Client: The target is phosphopantetheine adenylyltransferase from a Nitrososphaeria archaeon: MYAVDFEEELKTPLPAERKYNRVCLGGTFDVIHYGHLALLLTAFRNGKKVTIGVTSDEFAKKLGKTHDVKPYNERISNLKKILEKYGWIDDATIVKLDDPYGPAVTDAIMEAIVVSPFTAFRALEINTIRAESLMKPLDVIECPLILAEDGKPISSSRIIKGEVTPEGRLVRS

The starting minibinder is: MIKIGKIKRVALLRNEDEEGRKKMIKLLKEIIEKTKDEEVKEEAKEILKEVEESGEEYALVVFYKEDGSIGLYFFDAEFVDDN

Predicted structure:
């Protein structure tokens, strides 16, 4: 999905009826861009309550990020501003992740997980672990990949390099 | 509206070596042969051409959805590491 088309989705009110009571998603949320907003919007469109896992500083380092990430408290502060901007904050619960699975493997009340193409394999691992604990598997909900104007994904690395904006516009010379 | 799909199965492939490359090509050819979705078929053909013509390292993610549709996502290896 191109970023310009995704902008229209952000203006659309959340549906009155949602399939799930509790949905989760996870990420680092360092430089927040439309790709992160797509995960969030997909979650809030499907779940009445959304649990957002945010990687600790220590776990983020283990993931081998190609750049230094902001401290956890700054990443949380910026995420909360986004949730407030779109009116999602009251239905959000933010939890710190020290591992790739968090409440997705511990909370039996969790019903669904939102994934991108980058994180979809994680959902398979989560459901294997849940089955070992005799819990119901999570429904796996696809989030669309958000493309910049050049047809390539928006990423934190591209934004940091000054190639694209968080909204997927190419930086002109 | 974002089309929300419930995923039944996921395939993740990387062509980091010749065996991985062969598996990726085989999966793409199978998708081209079996899919009834013309957009998916065209996308899979474009991806197959790129994989066969380039020595670059790629990742391919395939979502098999409960409604029988397929999602294809194709990346340069550098984008996989950035998320």
């Amino acid at each position: 999905m191109y970023a310009v088309d995704f902008e229209e989705e952000l203006k659309t009110p959340l549906p009155a009826e949602r399939k799930y009571n509790r949905v989760c998603l996870g990420g680092t949320f360092d430089v927040i861009h439309y790709g992160h907003l797509a995960l969030l919007l997909t979650a809030f469109r499907n779940g009445k309550k959304v649990t957002i896992g945010v990687t600790s500083d220590e776990f983020a380092k283990k993931l081998g990020k190609t750049h230094d990430v902001k401290p956890y408290n700054e990443r949380i502060s910026n995420l909360k501003k986004i949730l407030e901007k779109y009116g999602w904050i009251d239905d959000a619960t933010i939890v710190k992740l020290d591992d790739p699975y968090g409440p997705a493997v511990t909370d039996a009340i969790m019903e669904a997980i939102v994934v991108s193409p980058f994180t979809a394999f994680r959902a398979l691992e989560i459901n294997t672990i849940r089955a070992e604990s005799l819990m119901k598997p999570l429904d796996v909900i696809e989030c669309p990949l958000i493309l910049a104007e050049d047809g390539k994904p928006i990423s934190s690395s591209r934004i940091i390099k000054g190639e694209v904006t968080p909204e997927g516009r190419l930086v002109r010379s | 509206m974002i089309k929300i799909g419930k995923i039944k199965r996921v395939a993740l492939l990387r062509n980091e070596d010749e065996e991985g490359r062969k598996k990726m090509i085989k999966l793409l050819k199978e998708i081209i042969e079996k899919t009834k979705d013309e957009e998916v078929k065209e996308e899979a053909k474009e991806i197959l051409k790129e994989v066969e013509e380039s020595g670059e390292e790629y990742a391919l993610v395939v979502f098999y959805k409960e409604d029988g549709s397929i999602g294809l996502y194709f990346f340069d290896a550098e984008f996989v590491d950035d998320n």

Consultant: All structures and outcomes here are computed predictions, with no experimental confirmation.

Client: Binder mutation Y73->M: keep or toss?

Consultant: Toss; predicted binding worsens greatly. On the binder's third strand, Y73 rests against target P117 and L145 and hydrogen-bonds to E142. Methionine lacks both the ring and the hydroxyl, which may be why no reliable bound arrangement emerges.

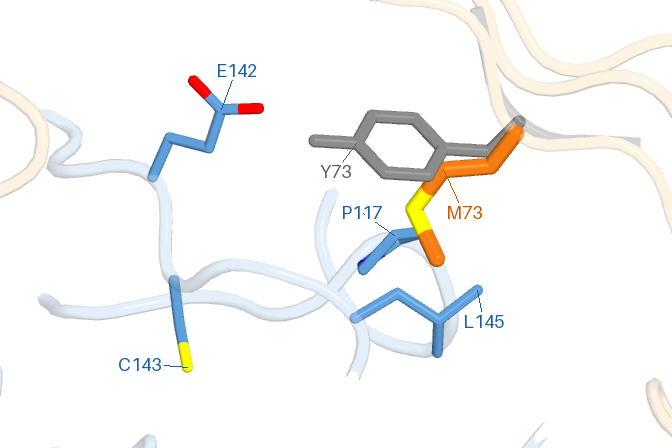
Y73->M near target P117, E142 and L145, with the old side chain gray, the new one orange and target residues blue. Dashes in these pictures mark polar contacts in a single prediction; only those that persist from model to model count as bonds in the text.

Client: Does I7->A/L12->V leave binding better or worse?

Consultant: Better, by prediction, and both carry forward. Binder loop residue 7 loses its packing against target V140 and E142 but keeps its backbone hydrogen bond to V140. On the first strand, L12 only grazes target F121, whereas V12 nestles against A120, F121 and L124. That hydrophobic fit may help, though neither mutation can be credited alone.

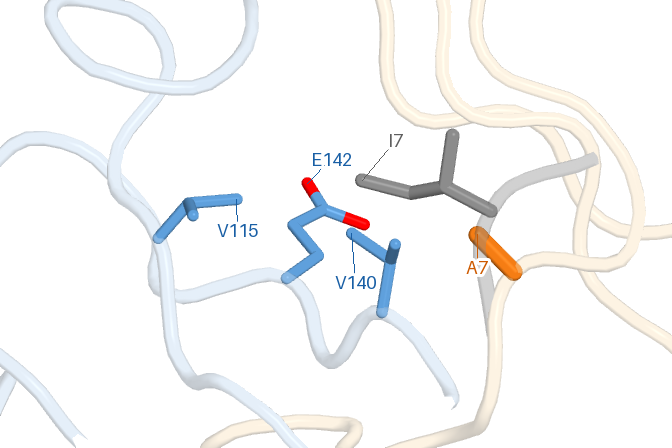
I7->A near target V115, V140 and E142.

Client: Would I25->K make a stronger or weaker binder?

Consultant: Neither; predicted binding is comparable, so I25 stays. In the binder's first helix, neither residue makes lasting contact with the target.

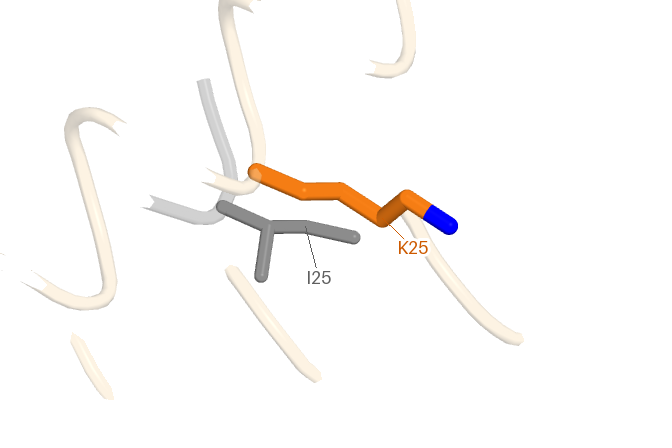
I25->K, with no target residue close enough to draw.

Client: How does V10->F/Y73->N affect the thermodynamic favourability of binding?

Consultant: It drops steeply in the prediction, leaving no trustworthy pose. First-strand V10 contacts target V140, and phenylalanine may crowd that spot. Asparagine probably cannot match Y73's reach across target P117, E142, P144 and L145. Either or both could be responsible.

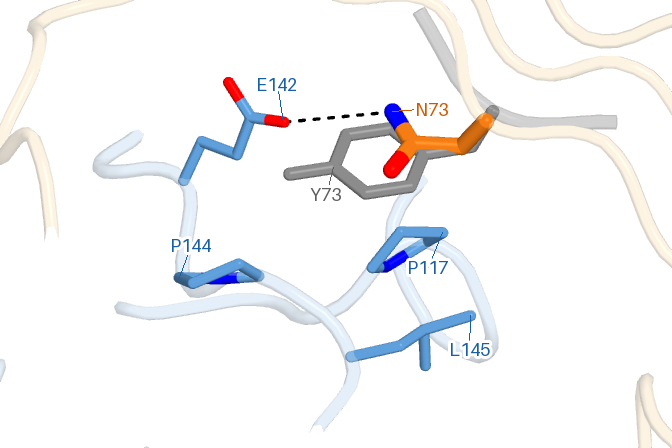
Y73->N near target P117, E142, P144 and L145.

Client: N83->D: keep or toss?

Consultant: Keep; predicted binding improves. The binder's last residue goes from brushing the target to hydrogen-bonding with T28, F29, H36 and S156, which plausibly anchors the tail. Most of those bonds use its backbone, so the role of the charge is unclear.

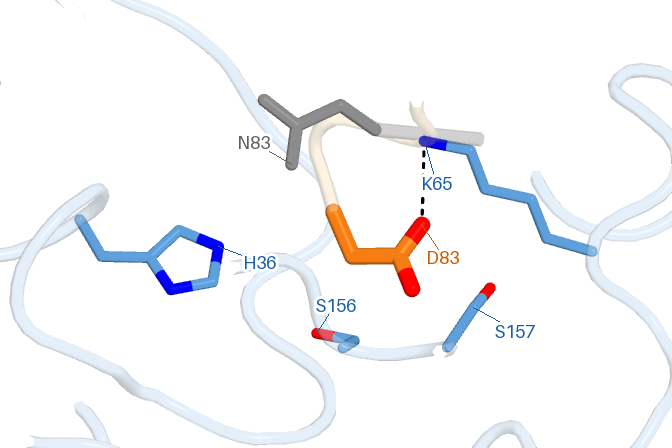
N83->D near target H36, K65 and S156.

Client: Tell me whether V61->Y binds better or worse than the best design so far.

Consultant: Much worse, by prediction, with no dependable placement on the target. Second-strand V61 lightly touches target P117 and A120, and there may be no room for a large ring.

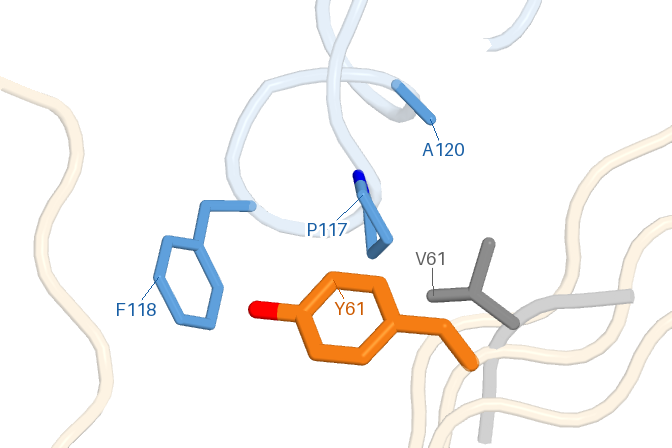
V61->Y near target P117, F118 and A120.

Client: With V61->I, would you call the binder stronger or weaker?

Consultant: Weaker, as modelled. Isoleucine still only skims target P117 and A120. Contacts shift elsewhere, including losses between the binder's first residues and target E9. Both replacements suggest that extra bulk fits poorly here, so V61 stays.

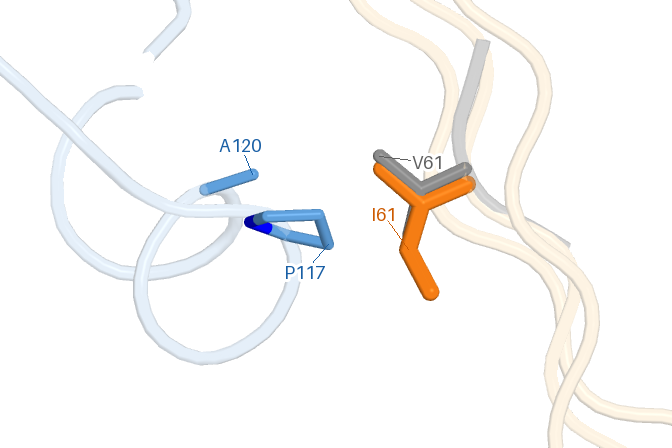
V61->I near target P117 and A120.

Client: What does I2->M do to the favourability of binding?

Consultant: It is essentially unaffected in the prediction, and I2 stays. Either side chain in this binder loop lies against target M1, F6, E9 and P144, suggesting that the patch accepts different hydrophobic shapes.

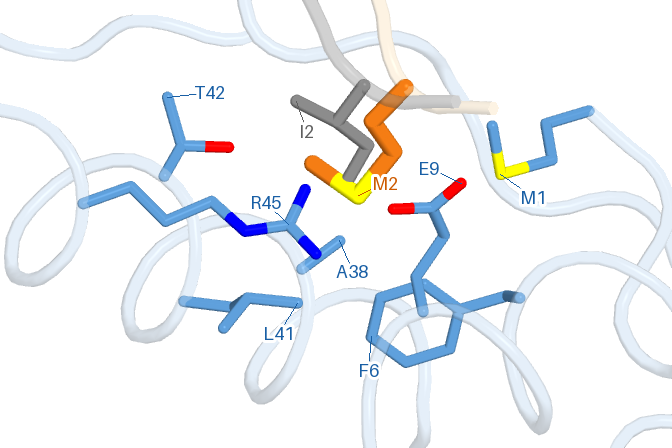
I2->M near target M1, F6 and E9.

Client: Keep or toss F63->H?

Consultant: Toss; computed binding is far worse, and the pose becomes uncertain. Second-strand F63 sits against target V115, P117, A120 and E142. A smaller, more polar ring probably suits this largely nonpolar patch poorly.

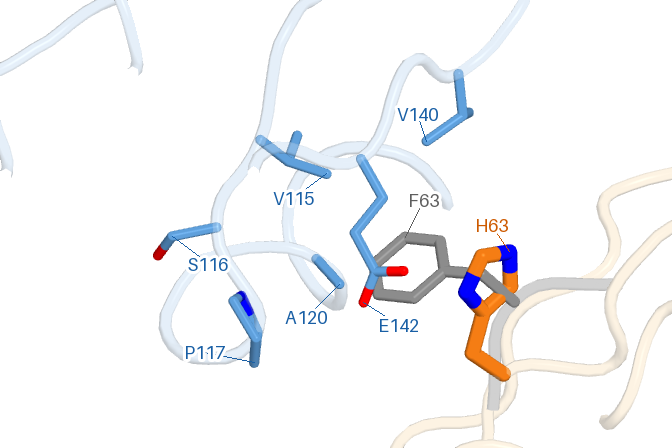
F63->H near target V115, P117, A120 and E142.

Client: Is binding better or worse with F63->Y?

Consultant: Far worse, the prediction says. Tyrosine retains contact with target A120 and E142 but loses V115 and P117. Its hydroxyl may be costly to bury, displacing the ring.

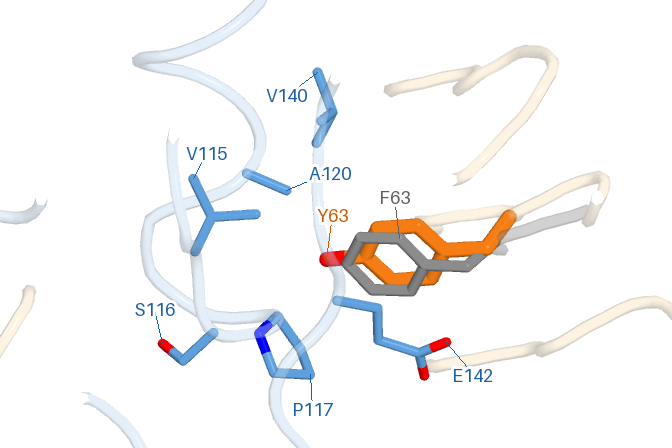
F63->Y near target V115, P117, A120 and E142.

Client: Would D81->G give a stronger or weaker binder?

Consultant: Stronger, as predicted, and it carries forward. In the binder's tail, D81 hardly reaches target K65, while G81 forms a backbone-to-backbone hydrogen bond with target F118. Binder V80 also gains contact with target F121, and binder D82 a salt bridge to target R122. Glycine's flexibility may let the tail settle closer.

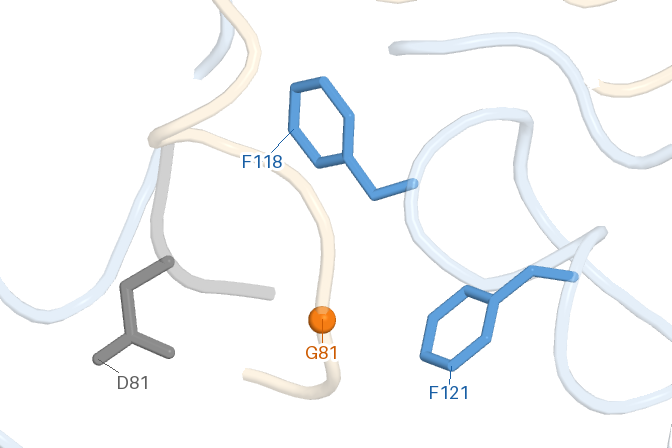
D81->G near target F118 and F121.

Client: How is the favourability of binding affected by K6->P?

Consultant: It is predicted to rise, so P6 is kept. This binder loop residue gives up its salt bridge to target D139 and rests against K19 and D139. Binder G5 gains a backbone hydrogen bond to target N46, while some other contacts go, including the bridge to target R122. Proline may hold the loop in a useful shape.

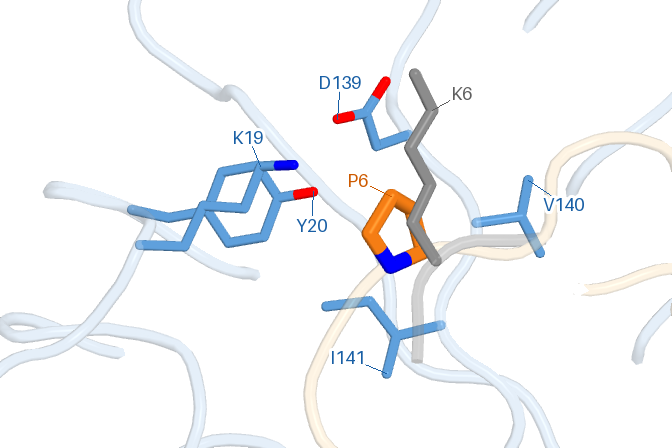
K6->P near target K19 and D139.

Client: F63->R: keep or toss, binding-wise?

Consultant: Toss; expected binding falls sharply, and no convincing complex forms. Arginine would put a charge where phenylalanine covers target V115, P117 and A120. Like histidine and tyrosine, it is probably too polar here.

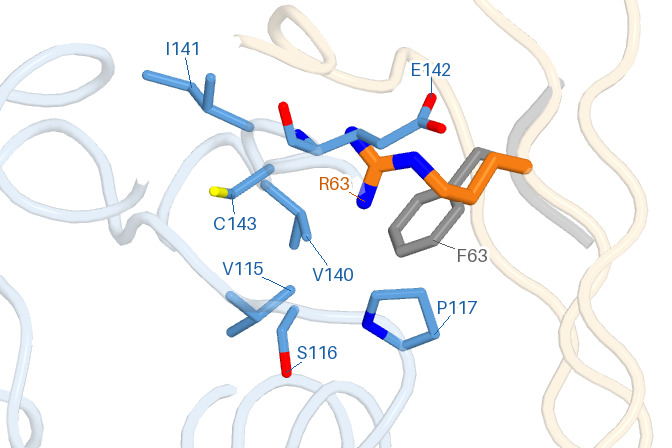
F63->R near target V115, P117 and E142.

Client: Tell me whether F79->Y leaves binding better or worse.

Consultant: Neither; modelled binding looks about equal, so F79 stays. Both rings lean on target F118 from the binder's tail, and the hydroxyl finds no evident partner.

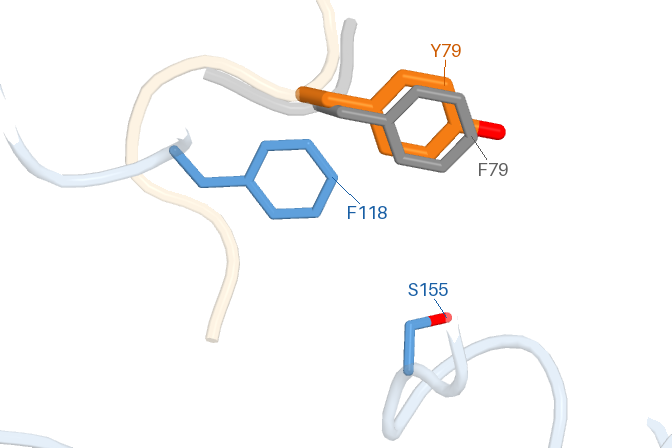
F79->Y near target F118 and S155.

Client: If A7->K were made, would the binder be stronger or weaker?

Consultant: Much weaker, by prediction. The backbone hydrogen bond to target V140 disappears, and lysine merely brushes target D139. Despite new contacts elsewhere, binder I2 loses target M1, F6 and P144. The long, charged side chain seems to push the loop out of position.

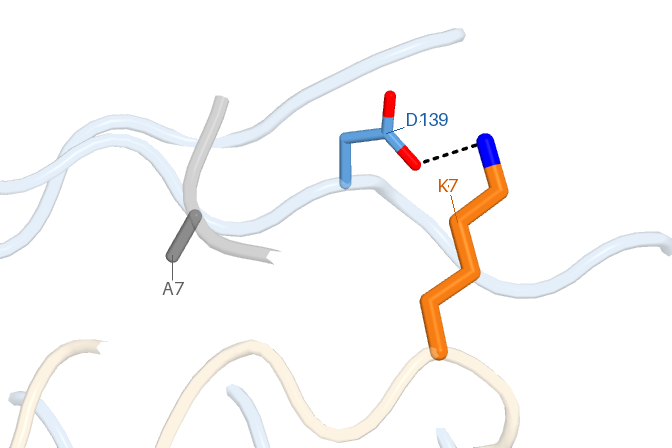
A7->K near target D139.

Client: How does Y73->E change the favourability of binding?

Consultant: Computed favourability goes far down. Glutamate still touches target P117, but loses L145 and replaces the hydrogen bond to E142 with a nearby like charge, which probably repels. Binder F63 also loses contact with target P117.

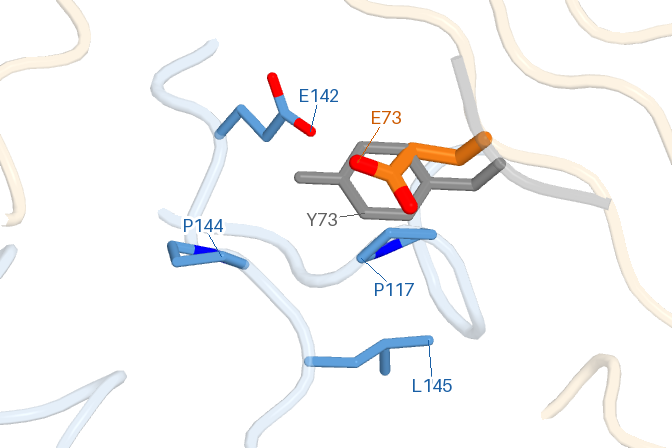
Y73->E near target P117, E142 and L145.

Client: Which design is best overall?

Consultant: The one carrying K6->P/I7->A/L12->V/D81->G/N83->D, predicted to bind far better than the start, with a confidently modelled interface: MIKIGPAKRVAVLRNEDEEGRKKMIKLLKEIIEKTKDEEVKEEAKEILKEVEESGEEYALVVFYKEDGSIGLYFFDAEFVGDD

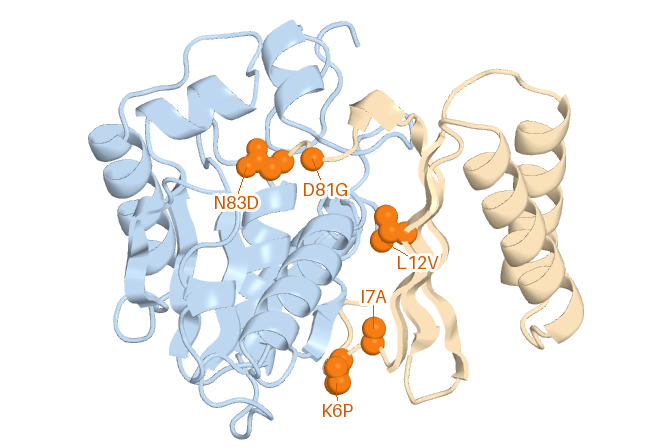
The final complex, with the target pale blue, the binder pale orange and side chains that differ from the start as orange spheres.

Client: What does this target want from a binder?

Consultant: The predictions favor an aromatic core around target P117. Binder position 63 needs a nonpolar ring, with even an added hydroxyl faring badly. Position 73 does best as tyrosine, which both packs and hydrogen-bonds to target E142, itself salt-bridged to binder K65. Nearby, they favor compact valine at 61 and, in a change made together with A7, at 12 against target A120, F121 and L124.

In the binder's opening loop, they favor isoleucine or methionine at 2, proline at 6 and alanine at 7, with its backbone bonded to target V140. In the tail, they favor glycine at 81 and aspartate at 83, which in the final design hydrogen-bonds to target T28's backbone and forms a salt bridge with target K65. Either phenylalanine or tyrosine serves at 79.

They argue against extra bulk at 61, polar groups at 63, lysine at 7, and losing the tyrosine at 73, including to an acid beside target E142.